# Editing a minibinder against a rhodanese domain protein

The starting design is a helical minibinder of 91 residues, set against a rhodanese domain-containing protein from Hyphomicrobiales.

Target sequence: MDQMTPRAPSSPTGELGENGIVDAATAREEALAGRLLLVDIRTPMEWQRTGVGDAAEAISLQDPSFLQKVLDLVGEDKSKAIAVICATGNRSSWLAGEMRRLGFHNIYDVNEGMMGSFSGPGWLGRGLPTERPA

Starting design: ENELEKLFEEFVEEFGDEIVKKLLQNTEALFELLDSGASPDEIKKFIEKNFKVDPETAEKIYKFVLKFRESGDKEKLFKEITSYFMKKVLQ

Folding the sequences together gives this model.
């Protein structure tokens, strides 16, 4: 891969945000467009309870193969845009930081989560579509 | 704060990655059992079954689980284990 897509990550107002934070609606839009890999890192039980966002890949952080599965989806390219979402932002904020330290410099945190947080109403609170996990 | 990190390193050295994978998968359940007041025997039997180990090994794992709870919380332990496996993927 000799060239990245020339377009920079989006701004916070409907594009990928500054400081590696993105709202759920923007993350969905970018994922549907193929510009972002969106990963729901929650447990399988959490996926069963709420569904998984229609634009998200369900890869649990409980899976010891979590990072390898993410790498498989981005073709081993750590520079690809990746966003992580959990229930309320706690796990995803930590994970985004850890992945950044491991060389993932285009990592984003959907810190409002599926269920909402201080940062926003969340995927579900925004009424965004969900699907049954496979 | 390195107490949990050092304890986890001891756990990895004693039991190896396959048991550590079981710990990752069962951390929430183990802490829930502890917090709900489950007896030591109930917790050890849970470990025997879900880690697929003999009773003596289950006893040793149980003692570590108690130390993990006293050194931190389930979120901190989960982060240690997750970081451990992510680093192995990249090596």
């Amino acid at each position: 891969m000799d060239q990245m897509t020339p377009r920079a990550p989006s701004s916070p107002t409907g594009e990928l945000g500054e400081n590696g934070i993105v709202d759920a609606a923007t993350a969905r839009e970018e994922a549907l467009a193929g510009r972002l890999l969106l990963v729901d890192i929650r447990t399988p039980m959490e996926w069963q309870r709420t569904g998984v966002g229609d634009a998200a890949e369900a890869i649990s952080l409980q899976d010891p193969s979590f990072l390898q599965k993410v790498l498989d989806l981005v073709g081993e390219d750590k520079s690809k845009a990746i966003a992580v979402i959990c229930a309320t932002g706690n796990r995803s904020s930590w994970l985004a930081g850890e992945m950044r330290r491991l060389g993932f410099h285009n990592i984003y945190d959907v810190n409002e989560g599926m269920m909402g947080s201080f940062s926003g109403p969340g995927w579900l609170g925004r009424g965004l579509p969900t699907e049954r996990p496979a | 704060e390195n107490e949990l990190e050092k304890l986890f390193e001891e756990f990895v050295e004693e039991f190896g990655d396959e048991i550590v994978k079981k710990l990752l998968q069962n951390t929430e359940a183990l802490f829930e059992l502890l917090d709900s007041g489950a007896s030591p025997d109930e917790i050890k039997k849970f470990i025997e079954k879900n880690f697929k180990v003999d009773p003596e090994t289950a006893e040793k794992i149980y003692k570590f689980v108690l130390k993990f709870r006293e050194s931190g919380d389930k979120e901190k332990l989960f982060k240690e284990i997750t970081s451990y496996f992510m680093k192995k993927v990249l090596q």

No experiments back what follows: every structure and every binding outcome is a computed prediction.

The binder sits on the target with two helices. From helix 2, K21 and L24 meet a target loop, both resting on P64 and L24 also on Q62. Helix 5 does the rest. Its F78, K79, T82 and F85 spread over target L61, Q62, P64 and W94, and S83 hydrogen-bonds to target E98. Toward its end, M86, V89 and L90 gather around target L67 in a largely hydrophobic patch.

Each mutant is built from the best design so far, the incumbent, and compared with it. Edits always refer to the binder.

## 1. E28R

E28, on helix 2, only grazes target Q62. In silico, the mutant's affinity is on par with the incumbent's, so the edit is dropped. The arginine finds no lasting partner, which probably explains why reversing the charge matters so little.

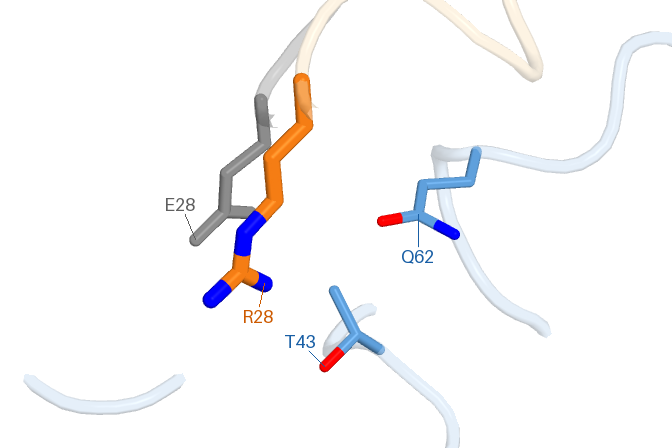
E28R near target T43 and Q62, with the old side chain in gray, the new one in orange and target residues in blue. Throughout, dashed lines are the polar contacts of just the one model drawn; some don't hold up in repeat predictions, and the text doesn't count them.

## 2. K21I, E28Q, F78Y, K79M

Binder K21 rests on target P64, E28 grazes target Q62, F78 lies against target L61 and Q62, and K79 leans on target W94. This set is predicted to underperform the incumbent.

I21 and M79 keep the old partners and Q28 has none. Y78 loses target L61 and only skims Q62. Its added hydroxyl may be awkward beside a leucine, though any of the four edits could contribute.

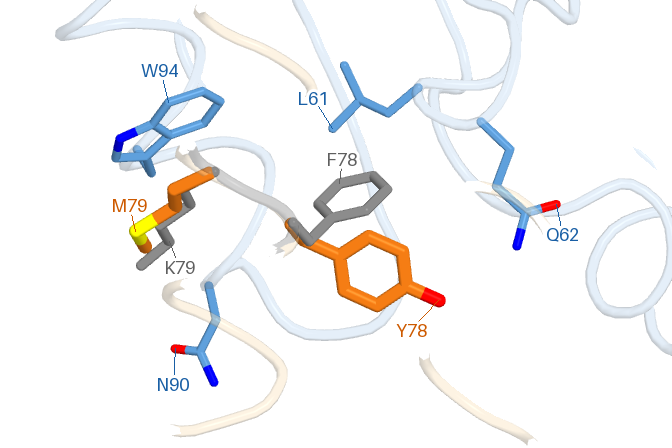
K79M and F78Y with target L61, Q62, N90 and W94.

## 3. L90V

L90, near the binder's tip, touches target L67 and L102. With valine introduced, computed affinity holds steady, and the incumbent stays. The shorter side chain keeps target L102 but no longer reaches L67. That contact seems dispensable, perhaps because binder M86 and V89 also cover this leucine.

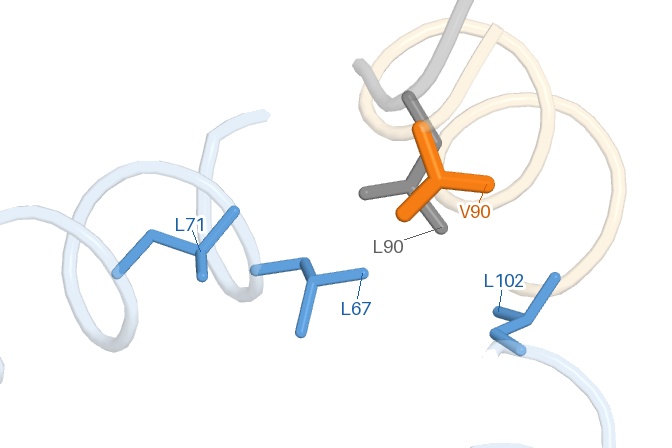
L90V with target L67, L71 and L102.

## 4. L30I, R69F, K79R, M86L

Binder L30 and R69 make no regular contact with the target. K79 leans on target W94, and M86 nestles among target L67, L95, E98 and L102. The predicted verdict is neutral for binding, so nothing carries forward.

I30 and F69 stay out of the interface. R79 keeps target W94 and adds a hydrogen bond to target N90. L86 retains the three leucines but loses target E98, while binder F78 slips off target Q62. Gains and losses may be cancelling.

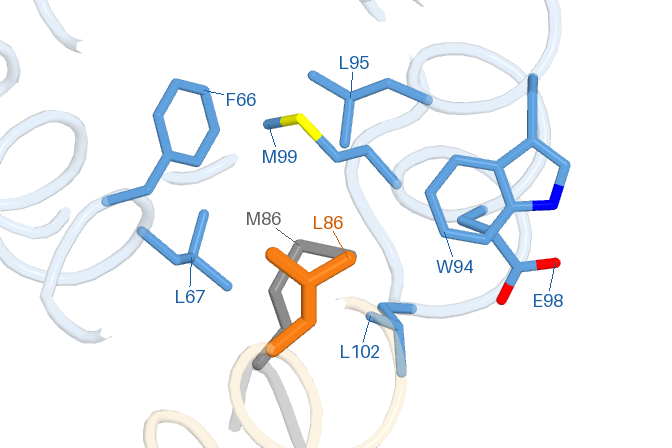
M86L among target F66, L67, W94, L95, E98, M99 and L102.

## 5. E28Y, K79M, V89M

Binder E28 brushes target Q62, K79 meets target W94, and V89 sits against target L67 and Q68. The prediction is that these edits leave the binder holding on far less tightly.

Y28 and M79 touch what their predecessors did. M89 extends to target L71, but binder M86 loses target E98. The longer side chain at 89 might nudge the helix out of place, and losing the charge at 79 might also hurt.

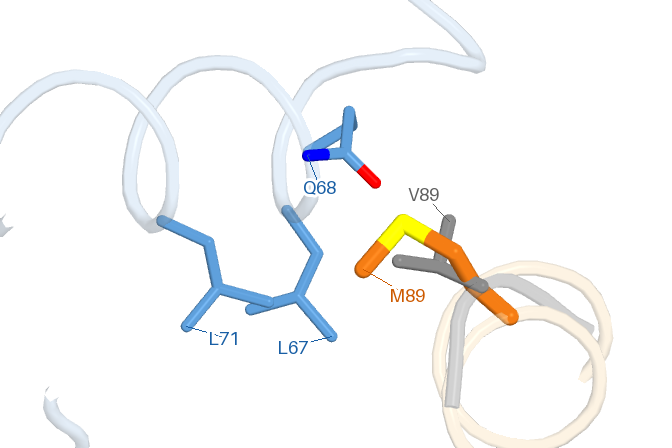
V89M with target L67, Q68 and L71.

## 6. Q25L, K87F, V89I

Binder Q25 lightly touches target Q62 and P64, K87 skims target E98 and L102, and V89 rests on target L67 and Q68. For predicted binding, this mutant is far inferior to the incumbent.

L25 only grazes target Q62, and F87 finds no stable contact. I89 keeps both partners, while binder M86 again parts from target E98. Removing a positive charge near that glutamate is one possible cost, and extra bulk at 89 is another.

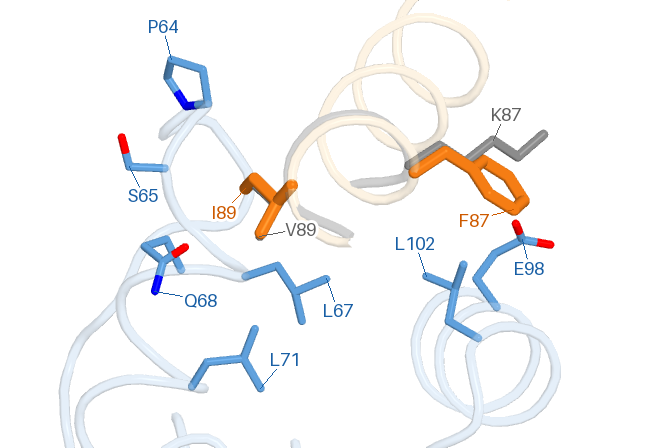
V89I and K87F with target P64, L67, Q68, E98 and L102.

## 7. K21R

K21 lies against target P64. In silico, affinity declines when it becomes arginine. R21 still rests on the proline and carries the same charge, so the contacts don't explain the loss. With only one edit, though, the preference for lysine is clear.

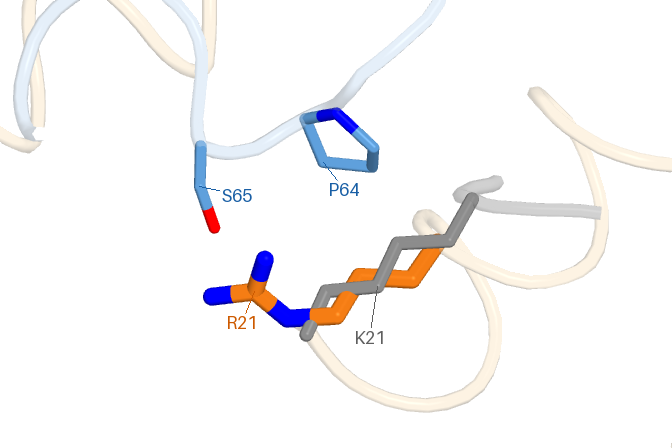
K21R beside target P64 and S65.

## 8. K21V, F78W, S83D

Binder K21 touches target P64, F78 covers target L61 and Q62, and S83 hydrogen-bonds to target E98. This trio is computed to fall far short of the incumbent.

The mutant cannot be placed reliably on the target, so there are no new contacts to read. An aspartate at 83 would plausibly repel target E98, and tryptophan may be too large at 78.

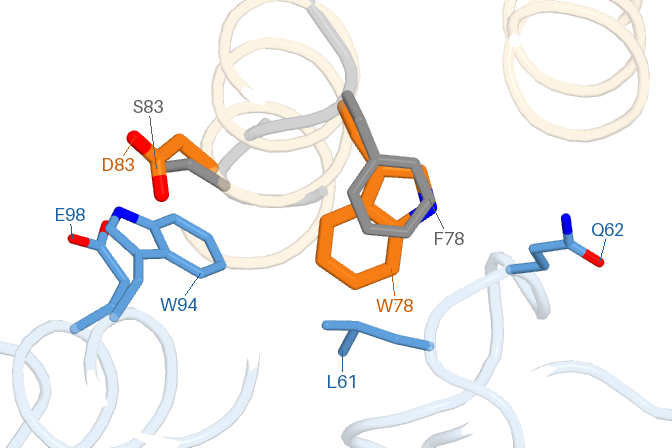
F78W and S83D, laid onto the earlier design's pose, with target L61, Q62, W94 and E98.

## 9. F85Q

F85 rests its ring on target P64. With glutamine in its place, predicted affinity holds about level, and the incumbent is kept. Q85 hardly reaches the proline, which suggests that the aromatic ring contributes little.

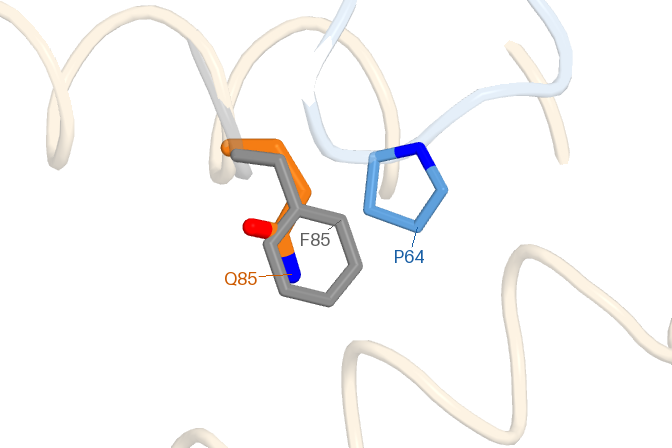
F85Q beside target P64.

## 10. L24I, E28M, E75D, L90F

On helix 2, L24 contacts target Q62 and P64, and E28 grazes target Q62. On helix 5, E75 skims target N90 and R91, and L90 meets target L67 and L102. Together the edits are predicted to destabilize binding.

F90 spreads to target L71, K78 and F104 while keeping the old partners. However, I24 loses target Q62, D75 loses its faint contacts, and binder V89 leaves target Q68. M28 remains marginal. The larger footprint at the tip may come at the expense of the fit elsewhere.

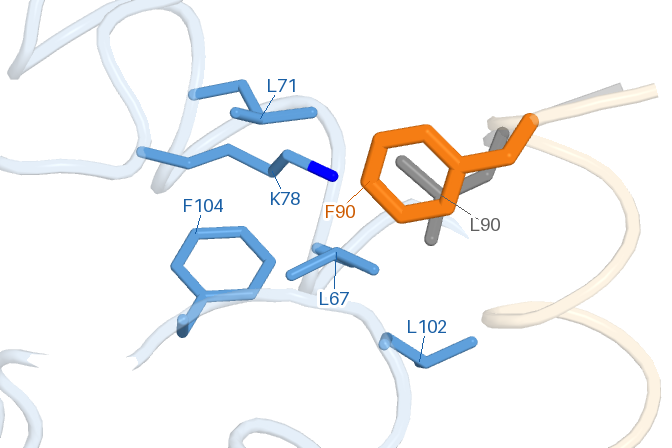
L90F with target L67, L71, K78, L102 and F104.

## 11. E28H, E75P, S83V, L90G

Binder E28 and E75 touch the target only lightly, S83 hydrogen-bonds to target E98, and L90 covers target L67 and L102. These edits are expected to leave binding far weaker.

H28, P75 and G90 all lack stable contacts. V83 touches target W94 and E98 but cannot make serine's hydrogen bond, and binder M86 loses target E98. Proline and glycine also tend to destabilize helices, so several causes are plausible.

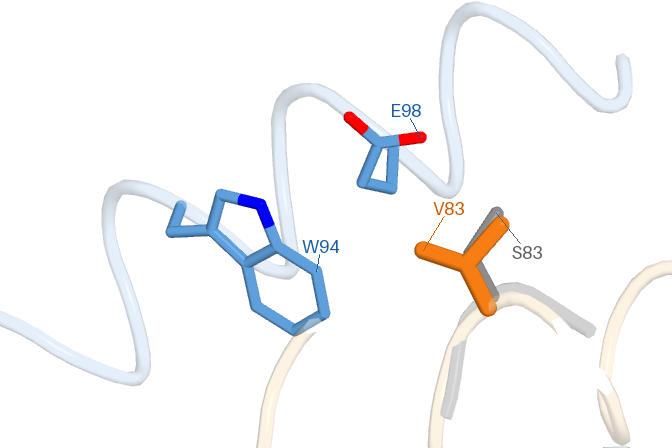
S83V with target W94 and E98.

## 12. K79R

K79 leans on target W94. In terms of predicted binding, arginine here is superior, and this mutant becomes the incumbent.

R79 has the same partner, but its flat, charged guanidinium group may suit the indole ring better than lysine's amine does. The hydrogen bond to target N90 from mutant 4 does not show up here. That mutant only tied, so its other edits probably masked the benefit.

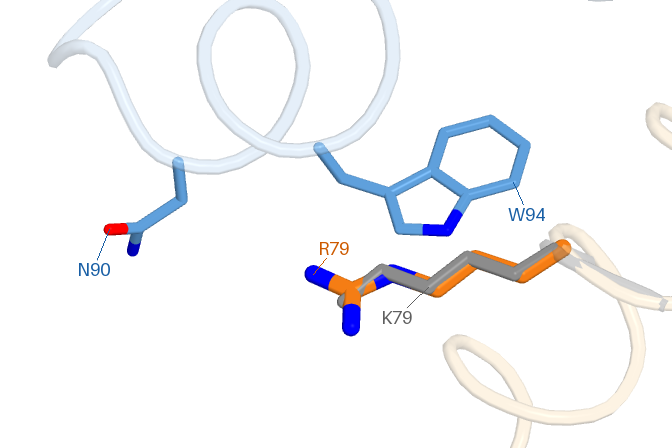
K79R with target N90 and W94.

## 13. Q25S, E28P, S71R, F85V

Binder Q25 brushes target Q62 and P64, and F85 rests on target P64. E28 and S71 have no regular partner in the incumbent. In silico, affinity improves, and all four edits carry forward.

P28 now sits against target Q62, and V85 keeps target P64. S25 stays in light contact with both, and R71 stays clear of the target. Compact side chains may let the binder settle against this loop, but no edit can be credited alone.

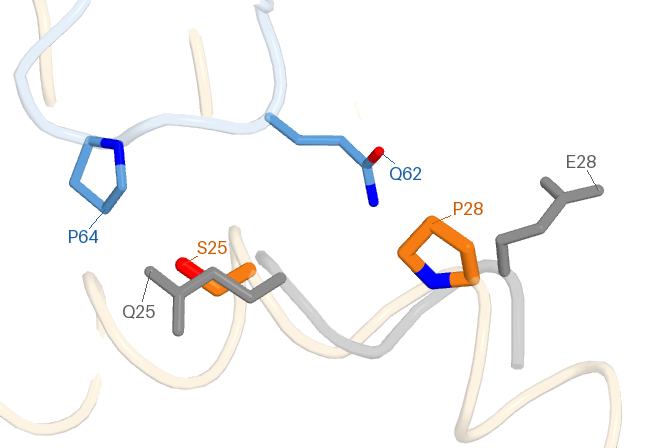
Q25S and E28P with target Q62 and P64.

## 14. S25R, S83Y, K87A

Binder S25 grazes target Q62 and P64, S83 hydrogen-bonds to target E98, and K87 now rests on target L102. This set is predicted to underperform the incumbent by a wide margin.

No dependable binding position emerges. Two small residues have become bulky and could crowd the interface, while alanine removes the side chain that reached target L102.

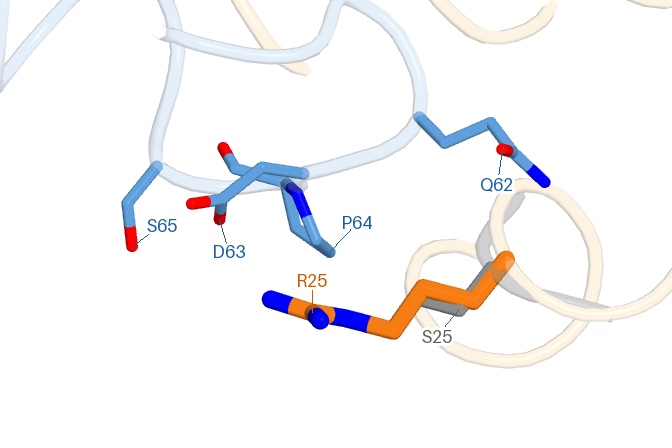
S25R, laid onto the earlier design's pose, with target Q62, D63, P64 and S65.

## 15. L24Y, P28H, F78N

All three original residues touch target Q62, with L24 also on target P64 and F78 on target L61. With the edits introduced, computed affinity falls sharply.

Y24 keeps its partners and hydrogen-bonds to the backbone of target L61, and binder L90 gains target F104. But H28 and N78 lose their hold, and binder V85 leaves target P64. The new bond apparently cannot repay the lost nonpolar cover on the loop.

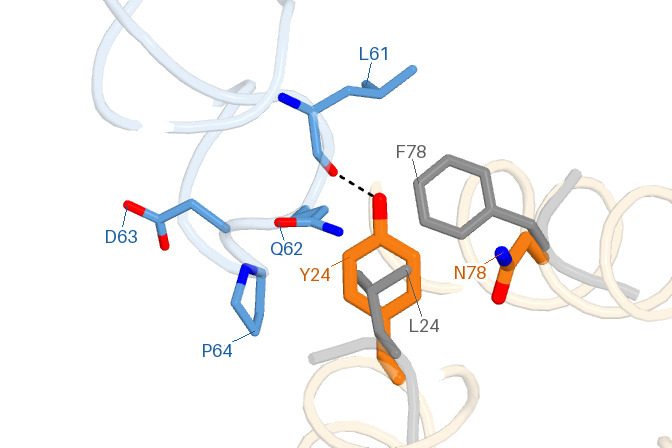
L24Y and F78N with target L61, Q62, D63 and P64.

## 16. L24N, S25N, V89E

Binder L24 lies on target Q62 and P64, S25 brushes the same pair, and V89 meets target L67 and Q68. The modelled verdict is strongly destabilizing for binding.

Both asparagines merely skim target P64, and E89 makes only glancing contacts. Binder K21 also loses target P64, and M86 loses target E98. Polar and charged groups are probably poor replacements against proline and leucine surfaces.

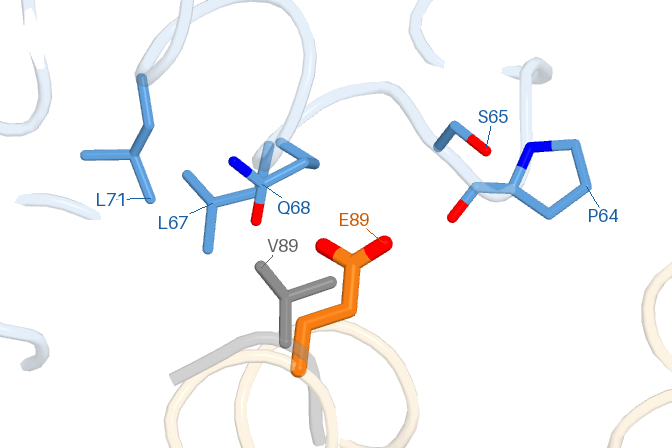
V89E with target P64, S65, L67, Q68 and L71.

## 17. V85I, M86H, V89M

Binder V85 touches target P64, M86 sits among target L67, L95, E98 and L102, and V89 meets target L67 and Q68. These edits are predicted to loosen binding greatly.

The model finds no trustworthy placement for this mutant. A rigid, polar histidine seems ill suited to the leucine-lined pocket, but V89M also appeared in the much weaker mutant 5, so the blame remains open.

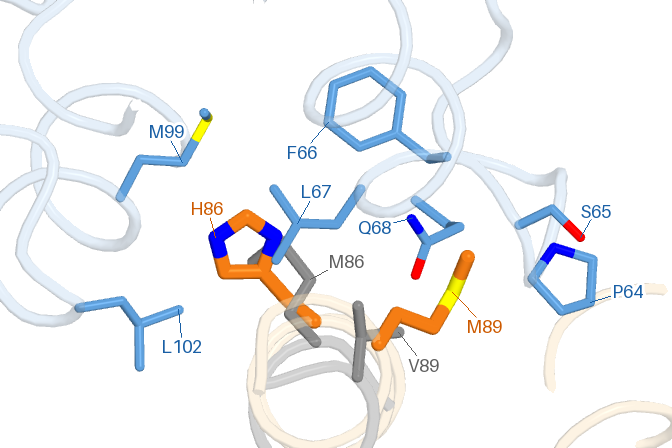
M86H and V89M, laid onto the earlier design's pose, with target F66, L67, Q68, M99 and L102.

## 18. L7K, A29E, T82V

Binder L7, on helix 1, and A29, on helix 2, have no regular target contacts. T82 sits against target L61 and W94. For predicted binding, this mutant is superior to the incumbent and replaces it.

V82 keeps both partners, and binder S83 gains a contact with target W94. K7 and E29 remain outside the interface. Swapping threonine's hydroxyl for a methyl plausibly suits two hydrophobic neighbors, although the edit is never tested alone.

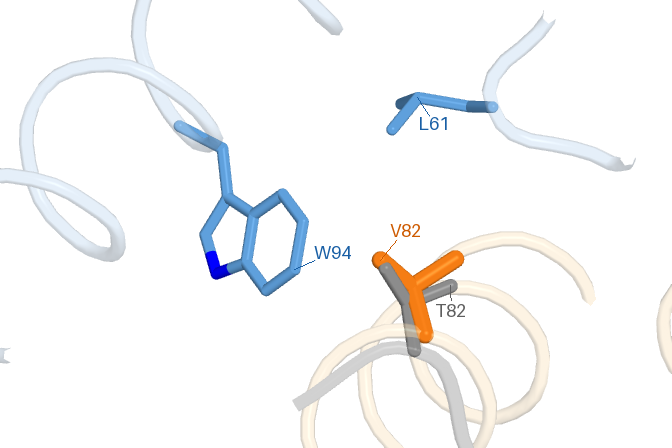
T82V with target L61 and W94.

## The final design

Mutant 18 is the best overall, carrying L7K, Q25S, E28P, A29E, S71R, K79R, T82V and F85V. Its predicted binding is far better than the starting design's, and its interface is modelled with confidence.

Final design: ENELEKKFEEFVEEFGDEIVKKLLSNTPELFELLDSGASPDEIKKFIEKNFKVDPETAEKIYKFVLKFRERGDKEKLFREIVSYVMKKVLQ

In this model, binder R79 hydrogen-bonds to target N90, S25 makes a backbone hydrogen bond with target Q62, and M86 also reaches target F66.

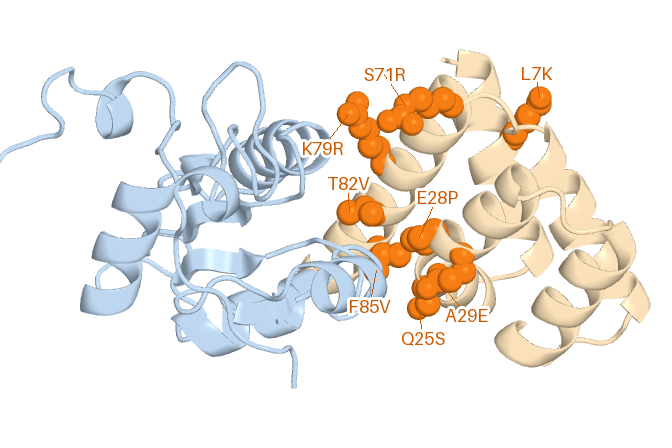
The whole final complex, with the target in pale blue, the binder in pale orange and side chains that differ from the start as orange spheres.

## What this target wants

The predictions favor an interface carried by helix 5: a phenylalanine at 78 over target L61, arginine at 79 against target W94, and a compact valine at 82 between those two target residues. They favor serine at 83 for its hydrogen bond to target E98, and a flexible hydrophobe such as methionine at 86, with V89 and L90 completing the cover on target L67. Valine is tolerated at 90, and 85 needs no aromatic ring. On helix 2, they favor K21 and L24 against the target's Q62 to P64 loop, with compact S25 and P28 alongside.

The predictions disfavor arginine at 21. Every mutant that alters 24, 78, 83 or 89 also fares worse, though always with other edits present, so bulkier or more polar replacements there are suspects rather than proven causes. Extra contacts alone are a poor guide, since several mutants gain them and still lose predicted affinity.